Substitutions in a helical minibinder against a DUF1330 protein

The starting design was a 76-residue minibinder that lay against its target, a bacterial DUF1330 domain-containing protein, with two helices.

Target sequence: MSDPTMYLIVNSTMIPGKMEQMQNYASQVTPLLLKGGGEMIARYGVVEQMNGEGGPKAIAVMKFPSGQAIKEALSTDEFKALSVLRDEAFSRVDQMICSAL

Starting binder sequence: SIDELYIQLFVAVDNFQLSFIFFMEYLREVNDDDDDDDEDNDSALEDDLRYFIKQYREFTKQIAELLEAIEEELQQ

Computed backbone of the complex, before any changes:
């Protein structure tokens, strides 16, 4: 039994002054997600927070062949080792497995 | 291989796009009317601007090199 197609949605906010560190993280993490079967569907920049507080500044949507593929990609030692770079560059990273309705 | 070069091109474009998103956040915040000048925050945003300008120049060179490599691979 195969799982249905699922989406990894990532909300993020970069720490001001850390663009180089953000690039160091992004340049390493994106190839890992592609290797895990991910396909970049979209990136959005948040122009204006209309309601609420503390929303993200960037949104990424990646399509994966299954939710298990997402869980496996996020569980590799390679991905986990990047958490130090991630935390250095971002004040917010929310990683969510989502279905299309 | 040609597939590997296409992936490298995608990753380069994707990484630049992400930097552009955060750079555009910086430009929007420059117009923020703040009563207190935060010298540390101003310096951080200025560092991001300088880094982005440098990356834009590097990105154009990187893309040109990748496109040349792709053309050479396709001639096989």
């Amino acid at each position: 039994m195969s799982d249905p197609t699922m989406y990894l949605i990532v909300n993020s906010t970069m720490i001001p002054g850390k663009m180089e560190q953000m690039q160091n993280y992004a340049s390493q993490v994106t190839p890992l997600l592609l290797k895990g079967g991910g396909e970049m569907i979209a990136r959005y920049g948040v122009v204006e927070q209309m309601n609420g507080e503390g929303g993200p500044k960037a949104i990424a949507v990646m399509k994966f062949p299954s939710g298990q593929a997402i869980k496996e990609a996020l569980s590799t030692d390679e991905f986990k080792a990047l958490s130090v770079l991630r935390d250095e560059a971002f004040s917010r990273v929310d990683q969510m497995i989502c279905s299309a309705l | 291989s040609i597939d590997e070069l296409y992936i490298q091109l995608f990753v380069a474009v994707d990484n630049f796009q992400l930097s552009f998103i955060f750079f555009m956040e910086y430009l929007r915040e420059v117009n923020d009317d703040d009563d207190d000048d935060d010298e540390d925050n101003d310096s951080a945003l200025e560092d991001d601007l300088r880094y982005f300008i440098k990356q834009y120049r590097e990105f154009t060179k990187q893309i040109a090199e990748l496109l040349e490599a792709i053309e050479e691979e396709l001639q096989q």

Helix 1 of the binder covered most of the site. Its F10 and V11 rested on the target's L34, M40 and P31, its D14 formed a salt bridge with the target's R43, and its F22 sat among the target's T13, M14, M22, A58 and F90. Helix 2 ran past the target's P16 to Q23, where the binder's D48 hydrogen bonded to the backbone and its Y51 and F52 leaned on M19.

All structures here were computed rather than measured, so every effect on binding is a prediction. A script chose the substitutions, and each variant was compared with the template, meaning the best design up to that point.

The first variant combined F22L in helix 1 with F52R in helix 2, and its predicted effect on binding was unfavorable. It could not be placed on the target with confidence, so its contacts are unknown. Leucine would fill less of the largely nonpolar hollow that F22 occupied, and arginine would bring a charge to where F52 met the target's M19. Either could have been responsible.

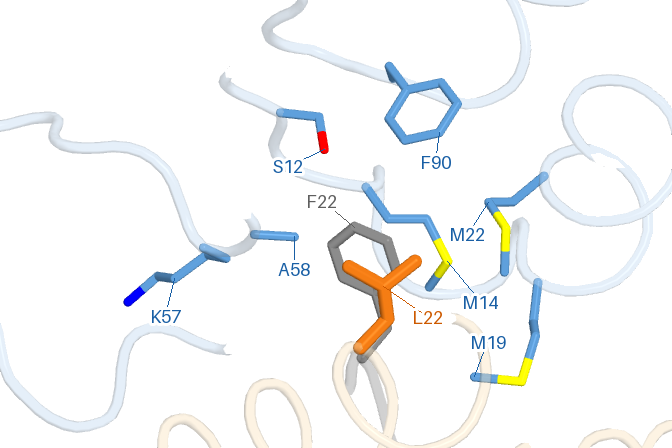
F22L laid onto the earlier design's pose near the target's M14, M22, A58 and F90, with the old side chain in gray, the new one in orange and target residues in blue. Each close-up shows one of several predicted models, with close polar atoms joined by dashes; a bond that most other predictions lack is treated as absent in the text.

The predicted affinity conferred by R28E, further along helix 1, about equaled the template's. Arginine had hydrogen bonded to the backbone of the target's V46 and lain against V47, whereas glutamate only grazed V47. That hydrogen bond was apparently worth little, and the starting design remained the template.

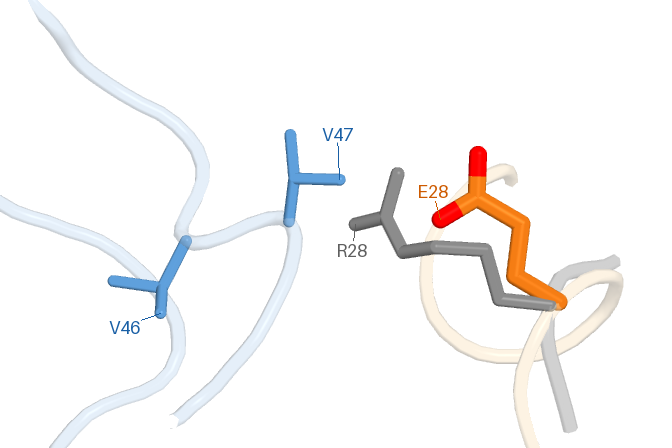
R28E beside the target's V46 and V47.

Together, I21V in helix 1 and D48N in helix 2 had a neutral influence on predicted binding. The shorter valine kept contact with the target's G45 but no longer reached R43. Asparagine gave up the aspartate's hydrogen bonds to the backbone of the target's G17, K18 and M19 and found no lasting partner. Helix 2 lost other contacts too, while the binder's N15 gained a hydrogen bond to the backbone of the target's Q23. The contacts do not readily explain why so much could go at no apparent cost.

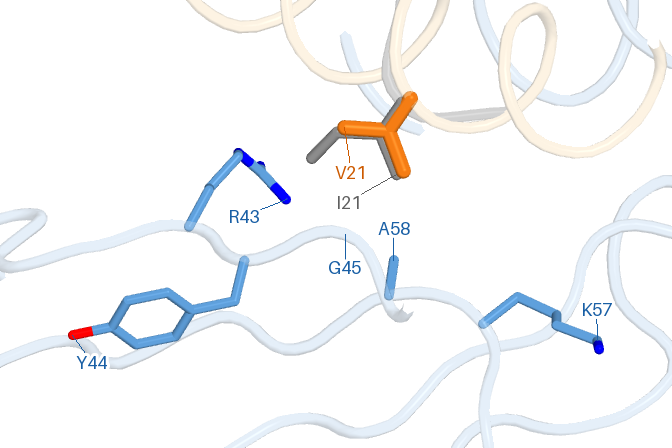
I21V with the target's R43, Y44 and G45.

Next came Y51A and T60K, both in helix 2, and I'd call the pair a big winner for predicted binding. Tyrosine had lain across the target's M19, E20 and Q23. Alanine still touched M19 and E20, and its backbone hydrogen bonded to Q23, while the binder's K54 gained a salt bridge with E20. Removing the bulky ring may have let the helix settle more comfortably. Position 60 had no steady target contact before or after, though lysine suits a helix better than threonine, so the credit cannot be divided. This variant became the template.

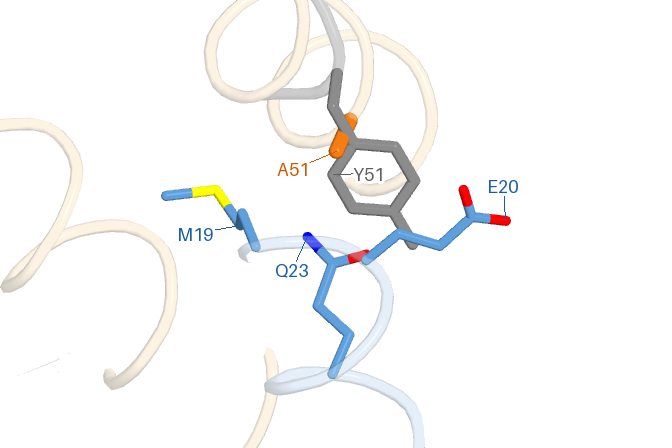
Y51A facing the target's M19, E20 and Q23.

With L18Q and I21P in helix 1, predicted affinity sank below the template's. Glutamine traded leucine's nonpolar contact with the target's M22 for a hydrogen bond to T30. Proline touched the target's G45 and A58 but lost R43, and the binder's V11, Q17 and R28 lost contacts as well. Proline cannot donate a backbone hydrogen bond, so it may have distorted the helix, although placing a polar group at position 18 could also have hurt.

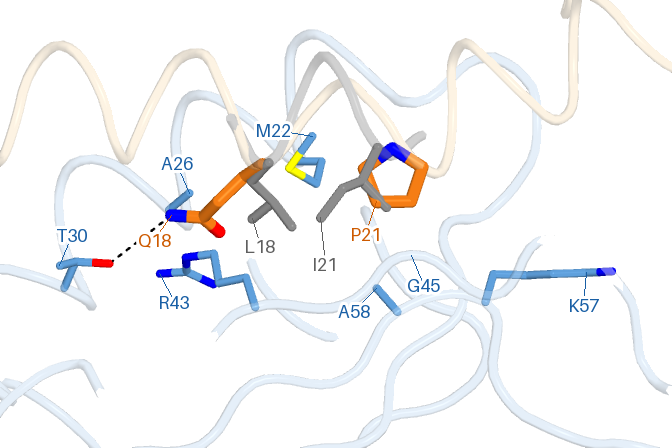
I21P and L18Q among the target's M22, T30, R43, G45 and A58.

The computed effect of I7V with R28F, both in helix 1, was essentially null. Isoleucine had only brushed the target's L34, and valine fell short of it. Phenylalanine lay against the target's V47 much as arginine had. Position 28 had now accepted a positive, a negative and an aromatic side chain, which suggests that this edge of the site was undemanding.

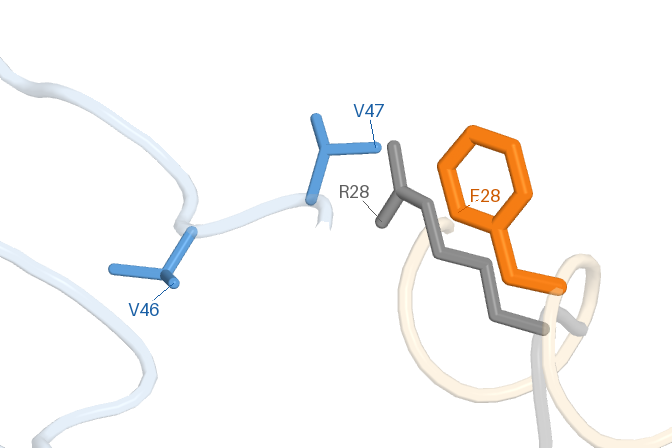
R28F next to the target's V46 and V47.

The modeled affinity conferred by F23L in helix 1 and D47T in helix 2 exceeded the template's. Leucine, like phenylalanine before it, just skimmed the target's M19, while threonine made firmer contact with G17 than aspartate had. The binder's N15 gained a hydrogen bond to the backbone of the target's A26, though its side-on contact with S27 went, as did that of the binder's I21 with G45. A closer fit at G17 might have helped, but neither substitution was tried alone. Both were carried forward.

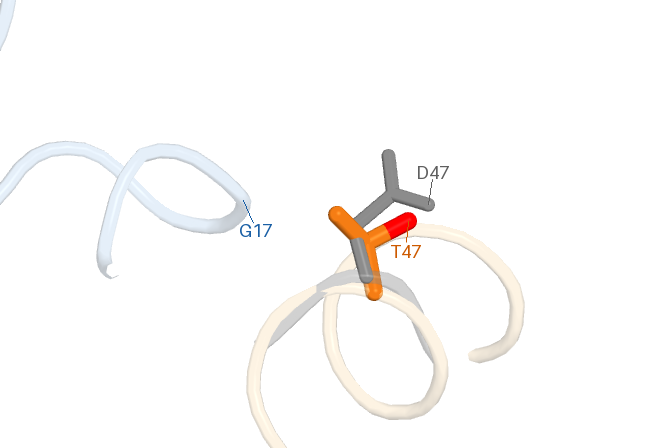
D47T beside the target's G17.

A51Q, within the binding region of helix 2, left predicted binding about where it was. Glutamine kept the contacts with the target's M19 and E20 and reached Q23 with a hydrogen bond, while the salt bridge between the binder's K54 and E20 disappeared. Position 51 thus did not have to be tiny: a flexible side chain served about as well, and that salt bridge seemed dispensable. The template kept alanine.

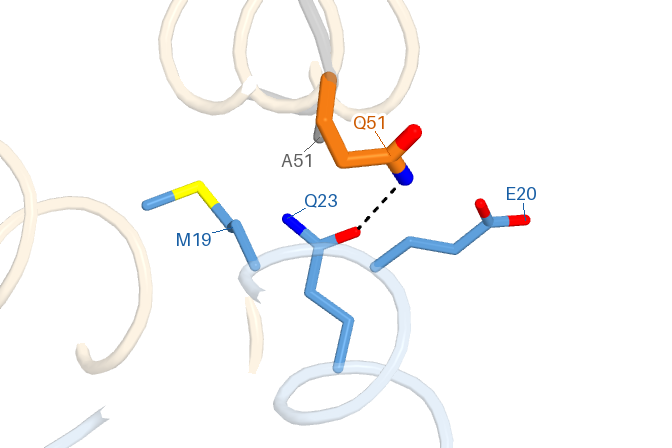
A51Q with the target's M19, E20 and Q23.

I'd call Q17Y in helix 1, paired with A44H in helix 2, neutral for predicted binding. Tyrosine rested on the target's R43, which glutamine had only brushed, and histidine touched both P16 and G17 where alanine had touched P16. The binder's N15 lost its hydrogen bond to the target's A26. Extra bulk in these places brought more contact without any net benefit.

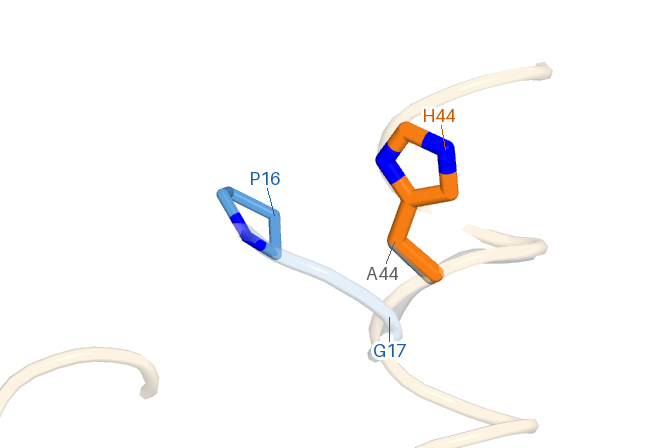
A44H near the target's P16 and G17.

For the variant carrying F10Y and F22K in helix 1, predicted affinity fell far below the template's. Tyrosine preserved the contacts with the target's L34 and M40 and added a hydrogen bond to the M40 backbone. Lysine kept only M14 from the cluster that had surrounded F22, losing T13, M22, A58 and F90. The likelier culprit was therefore F22K, which put a charge where a ring had been enclosed. That fits the earlier variant containing F22L, although position 22 was never changed alone.

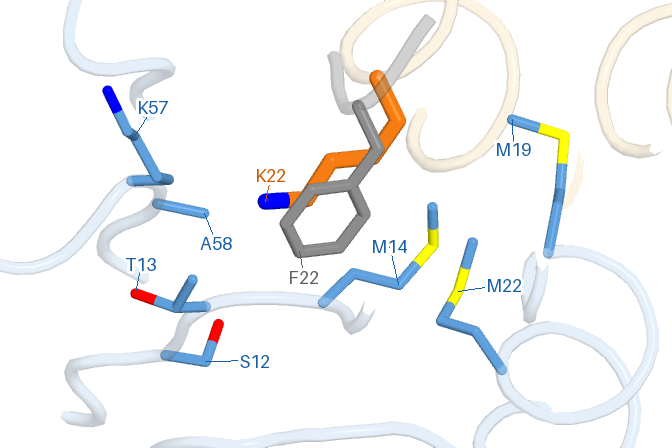
F22K among the target's T13, M14, M22 and A58.

The predicted effect of N15D and Q17E, both in helix 1, was close to nil. Aspartate lost asparagine's hydrogen bonds to the backbone of the target's A26 and S27, as expected for a side chain with no hydrogen to donate, and simply lay against S27. Glutamate rested on the target's R43 without forming a salt bridge. Small contact gains by the binder's D14 and I21 may have offset the loss, or those hydrogen bonds may have mattered little.

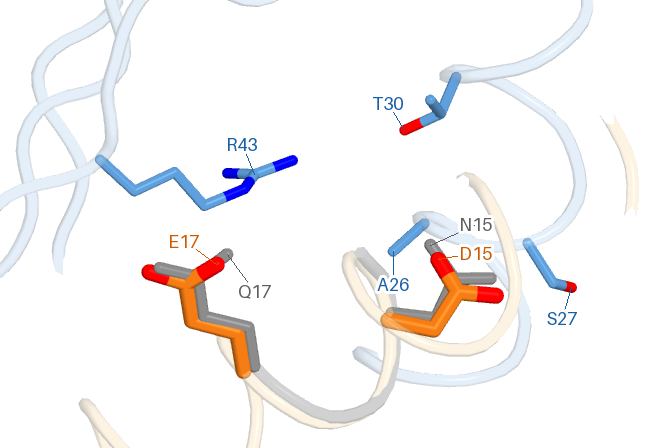
N15D and Q17E with the target's A26, S27 and R43.

The computed affinity conferred by D48T in helix 2 trailed the template's by a wide margin. Aspartate had hydrogen bonded to the backbone of the target's G17, K18 and M19, a job that suits a carboxylate where a loop turns into a helix and leaves amide groups exposed. Threonine retained only a contact with M19. Yet D48N, alongside I21V in an earlier template, had shed the same bonds without a penalty, so their loss may not be the whole explanation. Threonine's branched shape may also have fitted poorly here.

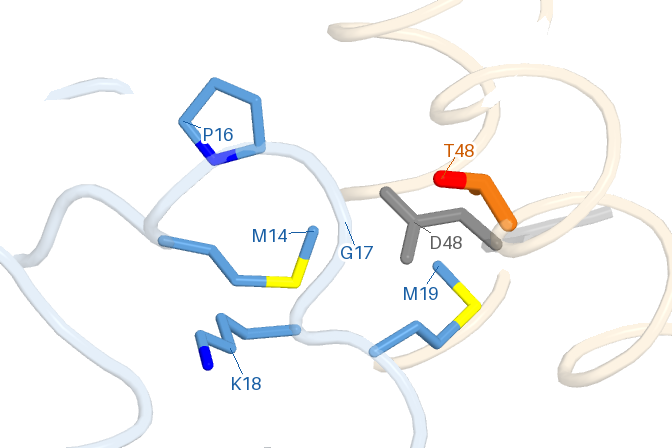
D48T against the target's G17, K18 and M19.

E25D in helix 1 and A44G in helix 2 together had little influence on modeled binding. The shorter aspartate maintained the salt bridge with the target's K57, so either acid could apparently reach it. Glycine lost alanine's contact with the target's P16 and only grazed G17. Having tolerated both histidine and glycine, position 44 looked permissive.

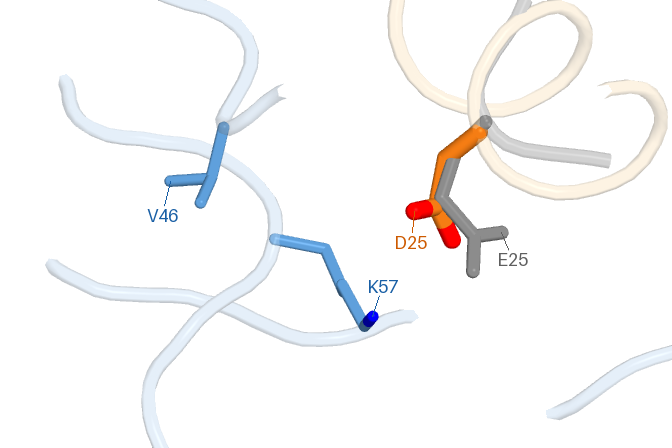
E25D beside the target's V46 and K57.

I'd call Y26E, in helix 1, a winner for predicted binding. Tyrosine had lain on the target's M14 and P16 and hydrogen bonded to the backbone of G17, whereas glutamate made only glancing contact with these residues. The contacts do not explain the gain. Perhaps the ring had crowded the loop, or glutamate suited the binder's helix better. This variant became the template.

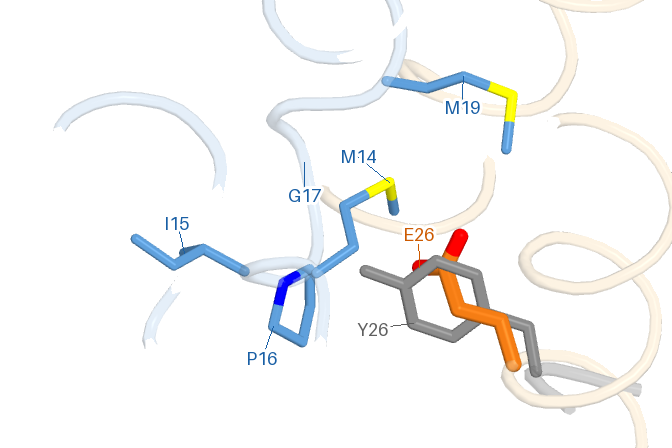
Y26E near the target's M14, P16 and G17.

The predicted affinity of the D14G variant dropped below the template's. In helix 1, aspartate had lain against the target's R43 and formed a salt bridge with it, while glycine offered only a backbone hydrogen bond. Losing the charge pair probably hurt, and glycine's flexibility may also have weakened the helix.

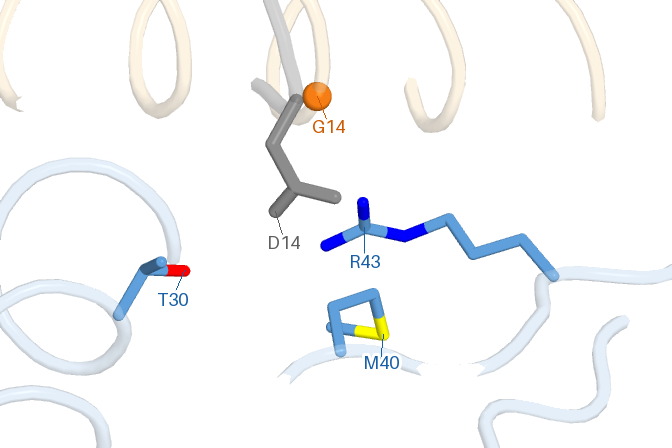
D14G with the target's T30, M40 and R43.

F52Q, in helix 2, had an unfavorable effect on computed binding. Phenylalanine had rested on the target's M19, while glutamine hydrogen bonded to Q23 instead, and the binder's A51 lost its own backbone bond to Q23. An exchange of hydrogen bonds seemingly could not replace a ring against methionine. The earlier variant containing F52R pointed the same way.

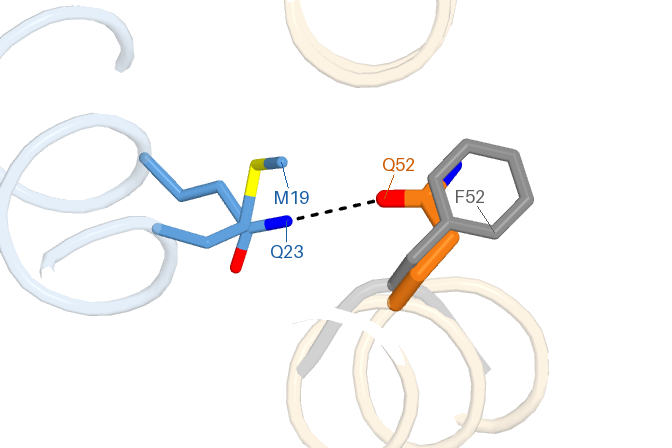
F52Q beside the target's M19 and Q23.

The best design overall was the Y26E variant, which also carried F23L, D47T, Y51A and T60K. It had a confidently modeled interface and was predicted to bind far better than the starting design.

Final binder sequence: SIDELYIQLFVAVDNFQLSFIFLMEELREVNDDDDDDDEDNDSALETDLRAFIKQYREFKKQIAELLEAIEEELQQ

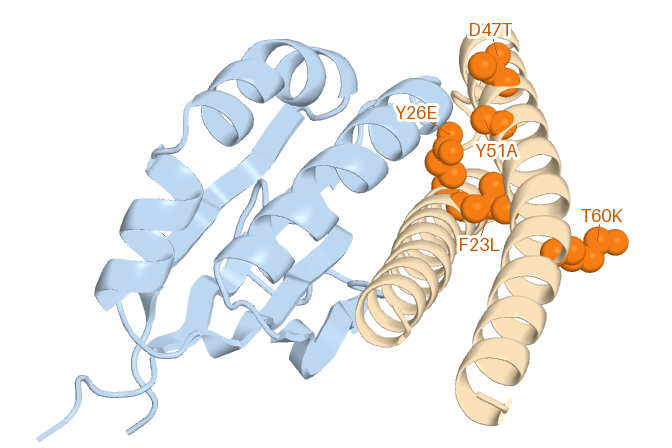
The whole final complex, with the target in pale blue, the binder in pale orange and the side chains that differ from the start as orange spheres.

For this target, the predictions favor a binder with large nonpolar side chains facing its methionines. That means F52 against the target's M19 and, on evidence from paired substitutions, F22 in the hollow around M14, M22, A58 and F90, with L18 beside M22. They favor aspartate at binder position 14 to pair with the target's R43, and aspartate over threonine at position 48, facing the backbone of G17 to M19. Acids at binder positions 25 and 29 met the target's K57 in the final model, though their worth was never isolated.

Around the target's P16 to Q23, the predictions favor less aromatic bulk apart from F52: glutamate over tyrosine at binder position 26, and probably alanine or glutamine at 51. Leucine at 23, threonine at 47 and lysine at 60 came with gains but were never tried alone, while positions 17, 28 and 44 allowed considerable freedom. The changes to avoid appear to be polar or charged residues at 22 and 52, a smaller side chain at 22, threonine at 48, and glycine at 14 or proline at 21 within the main binding helix.